# Residue replacements in a minibinder against a Haladaptatus beta-helix protein

Target, a right-handed parallel beta-helix repeat-containing protein from Haladaptatus (possibly one domain of it): MINASHVTVNGSGHTIKGRGVTDTTGVLVDNASGVSDVTIHSVRVVRWNRAIHVSNASSVTVRNVSAVRSTEGITVWNSSNVSIEHSRSARNLFGILVDNRSENVDYSTLHYYENQLNSTRGRGQVSS

Starting binder, 64 residues: NNLTEEEKEKFIKEIREIRKDFNSGKIDAEEISEKKNKVMKKMSDEDAEDVIEILIKEKKEEEN

The site consisted mostly of loops. In the starting model, binder helix 2 lay against target W77, L93 and F94 and the polar N49, R50 and E72. Helix 3 ran from target G20–T22, past R47, R69 and R91, to E114 and Q116, while helix 1 touched target T120. All structures were computer models, and all effects on binding were predicted from them rather than measured.

Each design was made from the baseline, the best sequence up to that point. Residues belong to the binder unless labelled as the target's.

1. E49→K replaced a helix 3 glutamate that touched target V21 and formed salt bridges with target R47 and R69. Predicted binding was down against the baseline. The lysine still lay on target V21 but put a positive charge beside R47, so attraction had probably given way to repulsion.

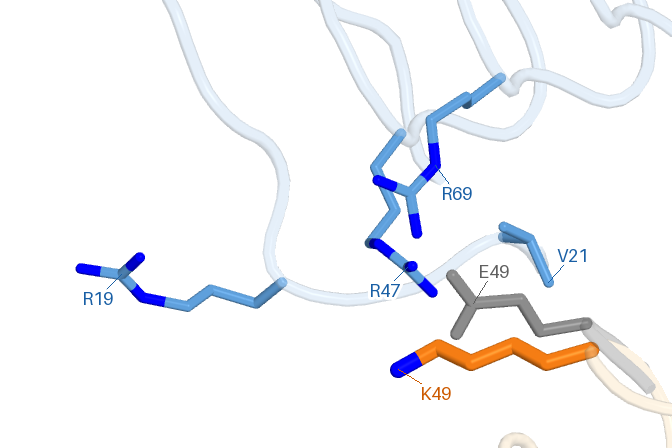
E49→K beside target V21, R47 and R69, with the old side chain gray, the new one orange and target residues blue. Each close-up shows one of several predicted models, with close polar atoms joined by dashes; a bond that most other predictions lack is treated as absent in the text.

2. A29→Y/N37→Q/A48→L changed an asparagine hydrogen-bonded to target N49 and two alanines, A29 grazing target W77 and L97–D99, and A48 grazing target V21 and T22. With these in place, predicted binding fell sharply. No reliable model of the complex emerged. All three side chains grew, making crowding plausible, but none could be singled out.

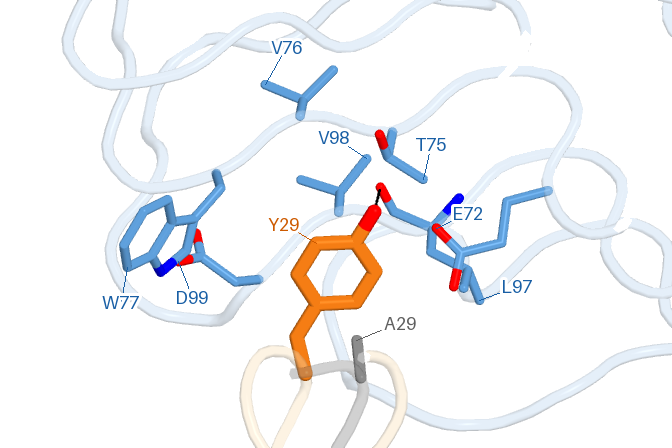
A29→Y with target W77, L97, V98 and D99.

3. G25→Q/M40→N/K60→R altered a loop glycine whose backbone bonded to target R123, a helix 2 methionine just reaching target T22 and T71, and a helix 3 lysine paired with target E114. The swap was predicted to leave a weaker binder. N40 hydrogen-bonded to target T71 and R60 kept the salt bridge, but Q25 lost the backbone bond. Losing glycine's flexibility or methionine's nonpolar bulk may have contributed.

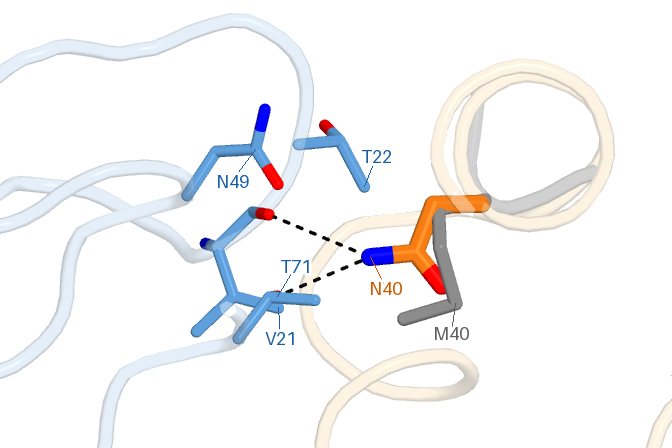
M40→N with target T22, N49 and T71.

4. D28→N removed the charge from a loop residue in marginal contact with target N100, G122 and R123. Following the replacement, the complex showed essentially unchanged predicted binding. The asparagine only brushed target N100, suggesting that this peripheral charge mattered little.

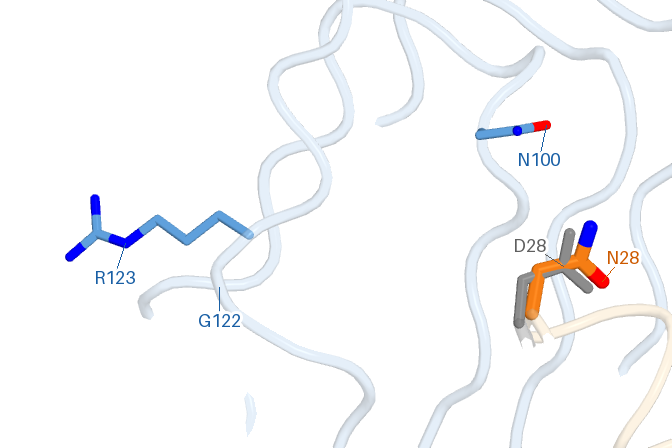
D28→N near target N100, G122 and R123.

5. I56→E replaced a helix 3 isoleucine resting on target R91 and E114. The resulting binder was predicted to be comparable to the baseline. E56 formed a salt bridge with target R91, while I52 and L55 lost contact with target T71 and L93, respectively. Polar gains may have balanced the lost packing.

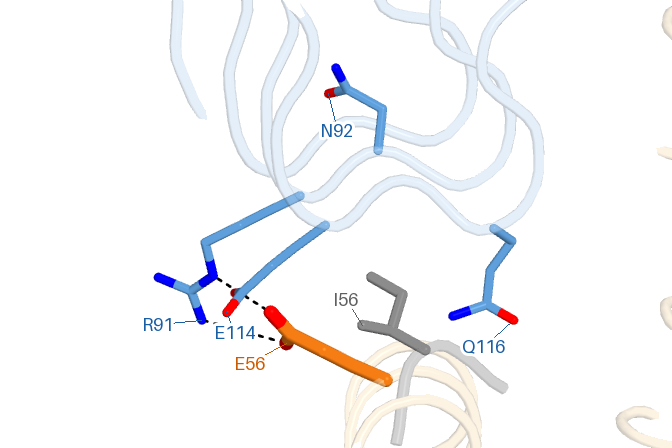
I56→E with target R91, N92, E114 and Q116.

6. I27→V/A29→G/A48→I changed three lightly engaged residues, near target R123, L97 and V21, respectively. Computed binding was flat against the baseline. V27 had no stable contact, G29 remained marginal, and I48 settled on target V21 as I52 left it, apparently trading one nonpolar contact for another.

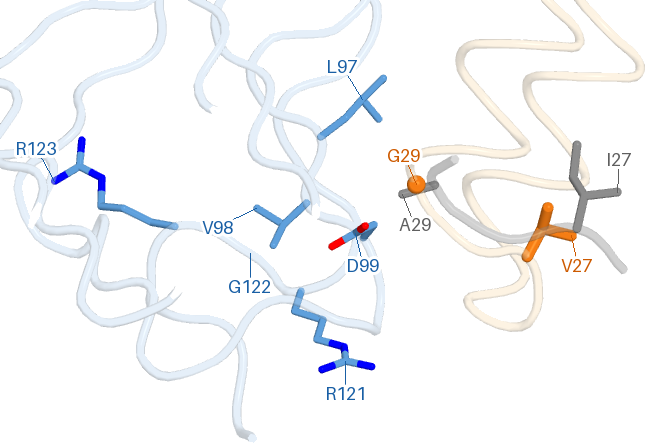
A29→G and I27→V with target L97, V98, D99 and R123.

7. D45→Y replaced a helix 3 aspartate that lay on target G20 and hydrogen-bonded to the target's V21–T22 backbone and T22 side chain. With tyrosine in place, predicted binding stayed level. Y45 lay against target R19, G20 and T22 and hydrogen-bonded to R19, which probably compensated for the lost bonds.

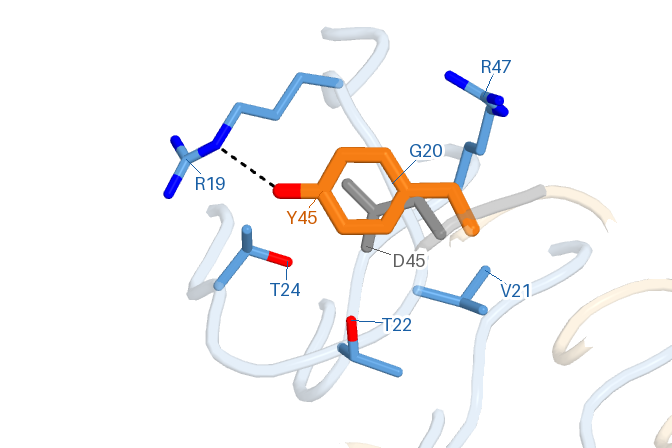
D45→Y beside target R19, G20, V21 and T22.

8. I52→M replaced a helix 3 residue seated against target V21, T71 and L93. Swapping in methionine gave a stronger predicted binder, which became the baseline. M52 left target V21, kept T71 and L93, and reached R69 and S70, while K36 gained hydrogen bonds to target N49 and T71. The longer, flexible chain seemed to fit better in this background.

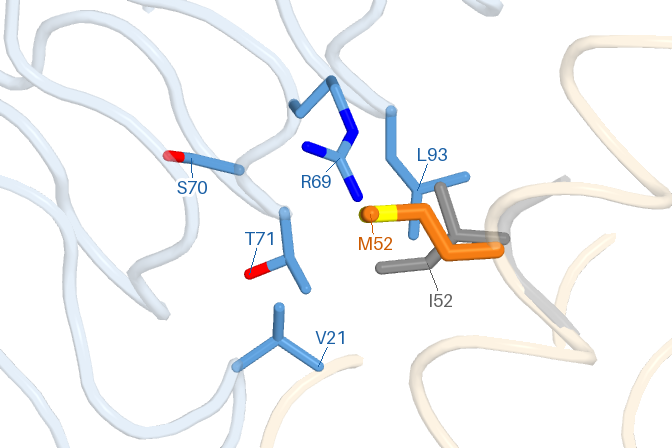
I52→M among target V21, R69, S70, T71 and L93.

9. E49→R again altered the glutamate paired with target R47 and R69. The modelled complex showed impaired binding. R49 touched target V21 and R47 without either salt bridge, and D45 lost its bonds to target T22. Together with design 1, this suggested that a positive charge was poorly suited to a place beside the target's arginines.

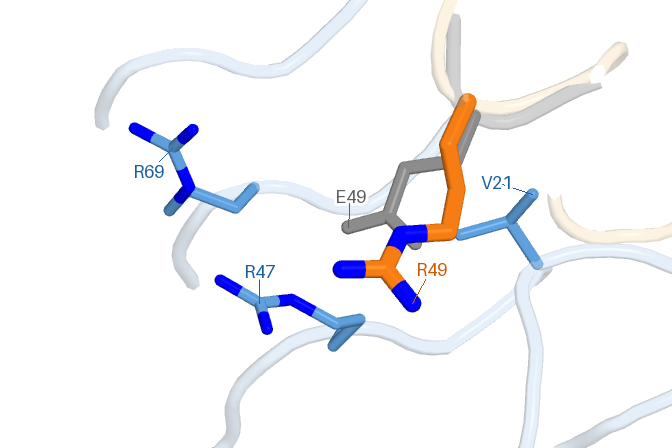
E49→R with target V21, R47 and R69.

10. K36→I/L55→R/I56→P replaced a helix 2 lysine bonded to target N49, T71 and E72, and two helix 3 residues covering target R91–L93. The binder was predicted to be weaker than the baseline. I36 touched only target F94, R55 bonded to the backbone of target E114, and P56 made no lasting contact. Lost packing and proline's tendency to distort helices were both possible causes.

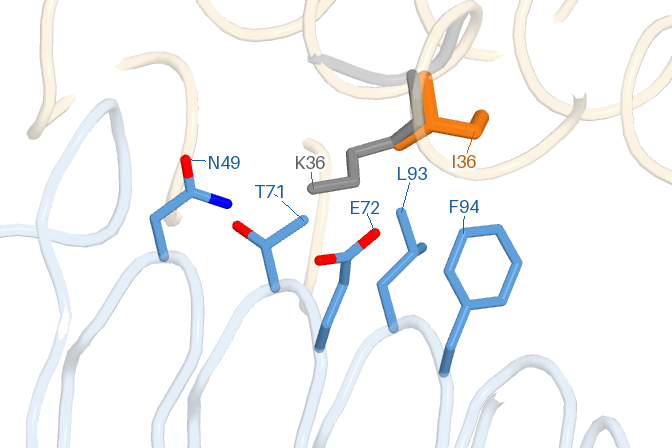
K36→I with target N49, T71, E72, L93 and F94.

11. E30→R/E49→P/K60→R changed three salt-bridging residues: E30 on helix 2 paired with target R101, E49 with target R47 and R69, and K60 with target E114. Predicted binding was down from the baseline. R30 paired with target D99 and R60 retained its partner, but P49 scarcely reached target R47. The proline was the likeliest cause, as it removed the acid and could strain helix 3, though it was not tested alone.

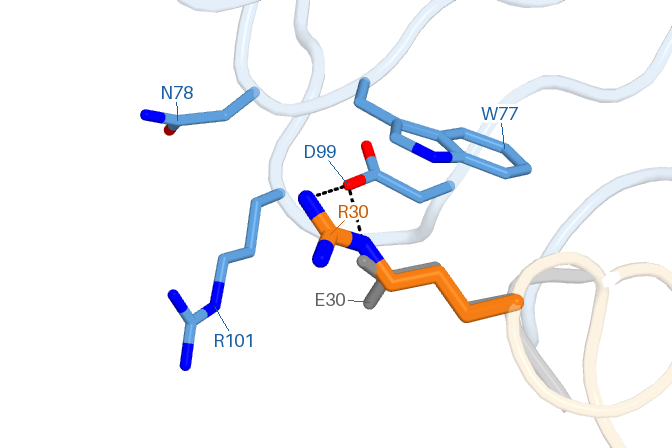
E30→R near target W77, D99 and R101.

12. E30→A shortened a glutamate that lay on target W77 and D99 and paired with R101. With alanine in place, computed binding held level. A30 only skimmed target W77 and D99. Losing the salt bridge may have been offset by relief of the repulsion from target D99.

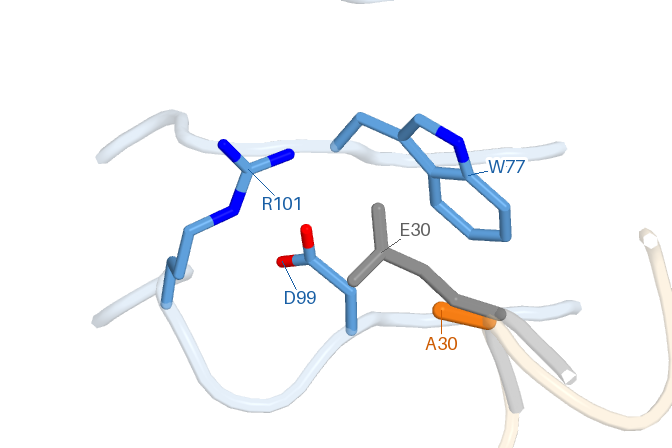
E30→A near target W77, D99 and R101.

13. F22→Y/E30→R/I32→L changed the same glutamate, a helix 1 phenylalanine on target L117 and T120, and a helix 2 isoleucine on target F94 and L97. The swap was predicted to strengthen binding, and all three replacements were carried forward. Y22 kept both contacts, L32 kept target F94, and R30 lay on target W77 while pairing with D99. Charge matching or subtler packing may have helped, but the contributions were not separated.

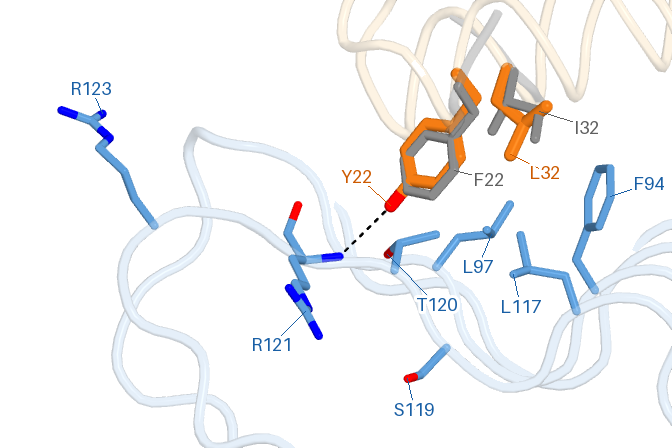
F22→Y and I32→L with target F94, L97, L117 and T120.

14. K36→Y/D45→F/A48→N replaced the lysine bonded to target N49, T71 and E72, the aspartate now bonded to target R19 and T22, and an alanine near target V21. Afterwards, the complex showed severely impaired predicted binding. Y36 lay on target L93 and F94, F45 lay on target G20 and R47, and N48 hardly engaged. Two bulky rings in place of polar networks may have been too much to accommodate, although tyrosine alone had been tolerated at 45.

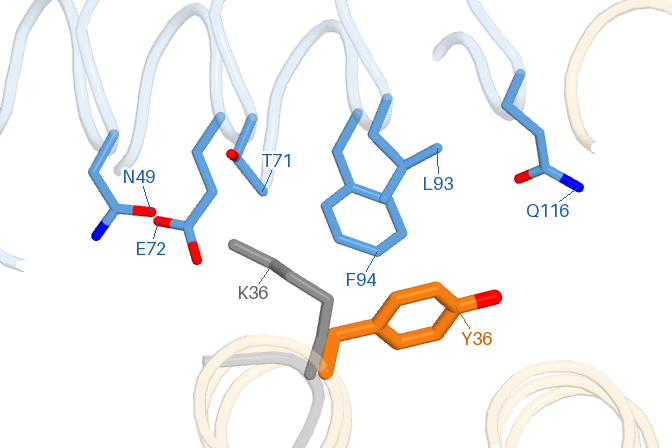
K36→Y with target N49, E72, L93 and F94.

15. R30→Y/E53→L/K60→Q replaced residues salt-bridged to target D99, R91 and E114, respectively. In predicted binding, this design was comparable to the baseline. Y30 stayed on target W77, L53 on helix 3 grazed target R69, and Q60 met target Q116. Either the three bridges contributed little, or gains such as a new one between E34 and target R50 made up for them.

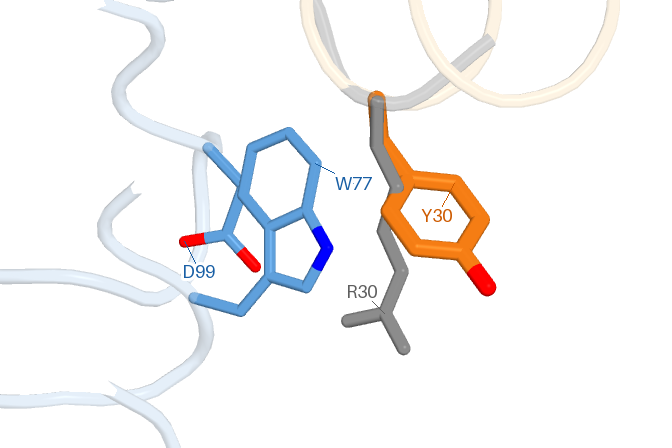
R30→Y beside target W77 and D99.

16. E49→K/M52→D/E53→W altered two glutamates paired with target R47, R69 and R91, and the methionine covering target R69–T71 and L93. Predicted binding was far below the baseline. K49 touched target V21, D52 hydrogen-bonded to target T71, and W53 lay on target R69, but the salt bridges were gone. E49→K had been unfavorable alone, and an acid in place of nonpolar packing at 52 probably added to the cost.

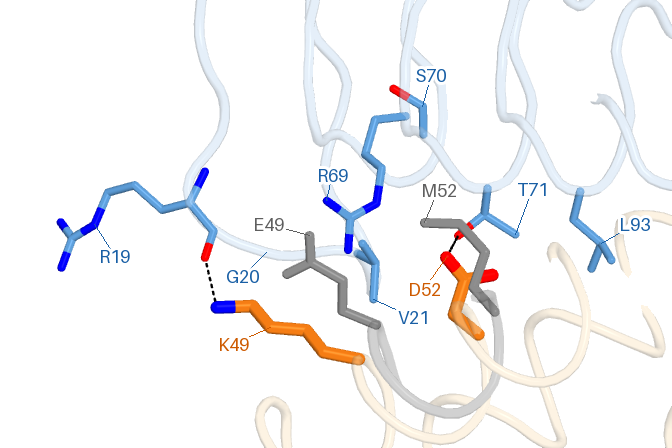
M52→D and E49→K with target V21, R69, T71 and L93.

17. K36→S shortened the lysine that bonded to target N49, T71 and E72 and lay along L93 and F94. With serine in place, predicted binding rose, and this design became the baseline. S36 touched only target F94, but N37 gained a hydrogen bond to target E72, and I56 reached target E114 and Q116. The lost contacts made the gain hard to explain; a small residue may have eased the fit or avoided the cost of burying a charge.

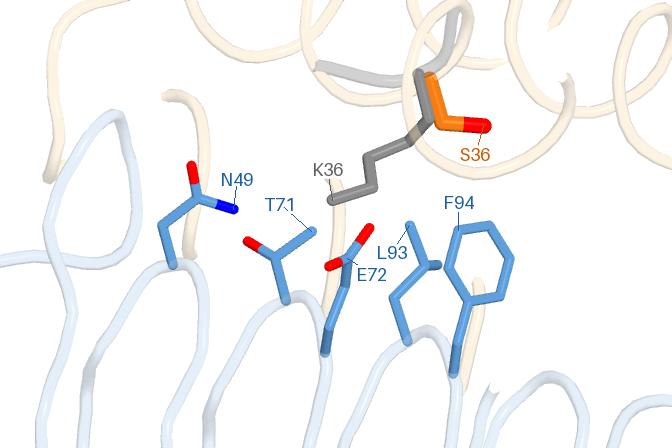
K36→S with target N49, T71, E72, L93 and F94.

18. R19→N/D28→F/M52→I changed a helix 1 arginine bonded to target Q116, the loop aspartate near target N100, and the methionine, now on target R69, S70 and L93. Swapping these in yielded a stronger predicted binder and a new baseline. N19 kept the hydrogen bond, F28 remained peripheral, and I52 contacted target V21, T71 and L93. Since this reversed design 8, either the preference at 52 had shifted with its surroundings or the other replacements supplied the gain.

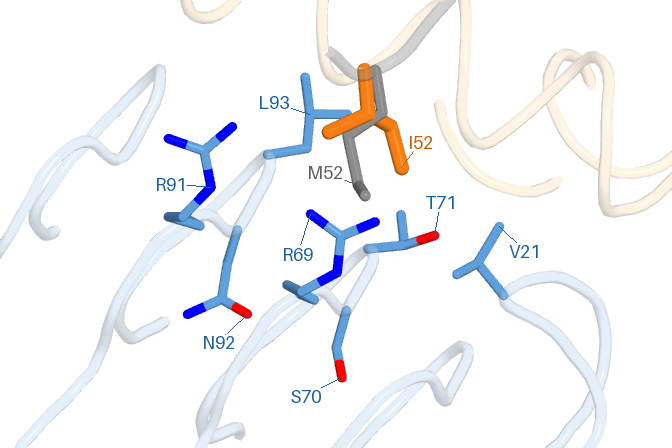
M52→I among target V21, R69, S70, T71 and L93.

19. A29→D/E53→R/K59→L replaced an alanine on target T120, the glutamate paired with target R91, and a helix 3 lysine on target Q116. This binder was computed to be weaker than the baseline. D29 added contacts with target L97 and V98, including a backbone hydrogen bond, and L59 stayed on target Q116, but R53 found no stable partner. Partial burial of D29 or the charge reversal at 53 may have outweighed the additions.

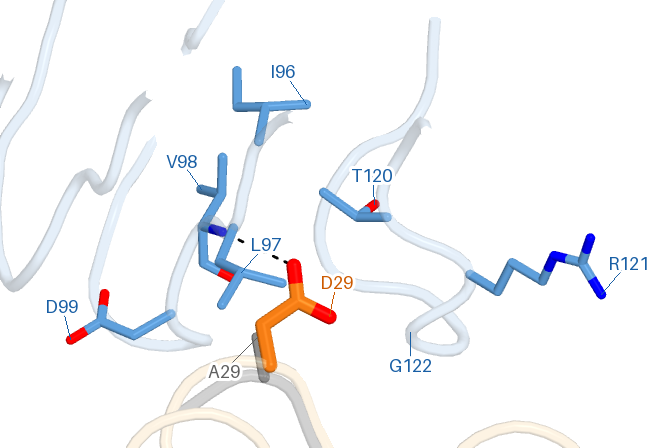
A29→D with target L97, V98, D99 and T120.

Design 18 was the best overall, with a confidently modelled interface and far better predicted binding than the start. It carried R19→N/F22→Y/D28→F/E30→R/I32→L/K36→S, position 52 having returned to isoleucine.

Final binder: NNLTEEEKEKFIKEIREINKDYNSGKIFARELSEKSNKVMKKMSDEDAEDVIEILIKEKKEEEN

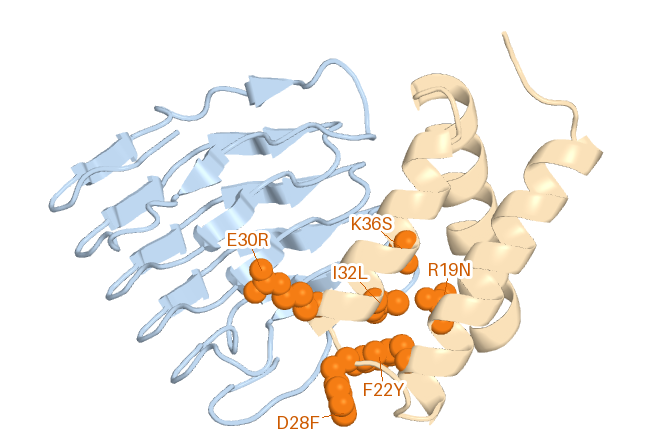
The final complex, with the target pale blue, the binder pale orange and side chains that differ from the start as orange spheres.

The predictions favored an interface carried by helices 2 and 3. On helix 3, the clearest preference was for an acid at 49, facing target R47. Position 52 suited a nonpolar chain against target L93, with methionine and isoleucine each appearing in improved designs. Position 45 accepted aspartate or tyrosine, both hydrogen-bonding to the target's R19–T22 loop, and 56 accepted isoleucine or glutamate near target R91.

On helix 2, the predictions favored serine over lysine at 36, joining L32 on target F94, while the short polar S33 and N37 bonded to target N49, R50 and E72. Position 30, over target W77, was permissive. On helix 1, the best design placed an aromatic residue at 22 against target L117 and T120 and a hydrogen-bonding one at 19 beside target Q116, though neither was tested alone.

The predictions argued most directly against a positive charge at 49. On the weaker evidence of combined replacements, they also disfavored proline in helix 3, an acid at 52, and enlarging several interface residues together, as at 29, 37 and 48 or at 36, 45 and 48.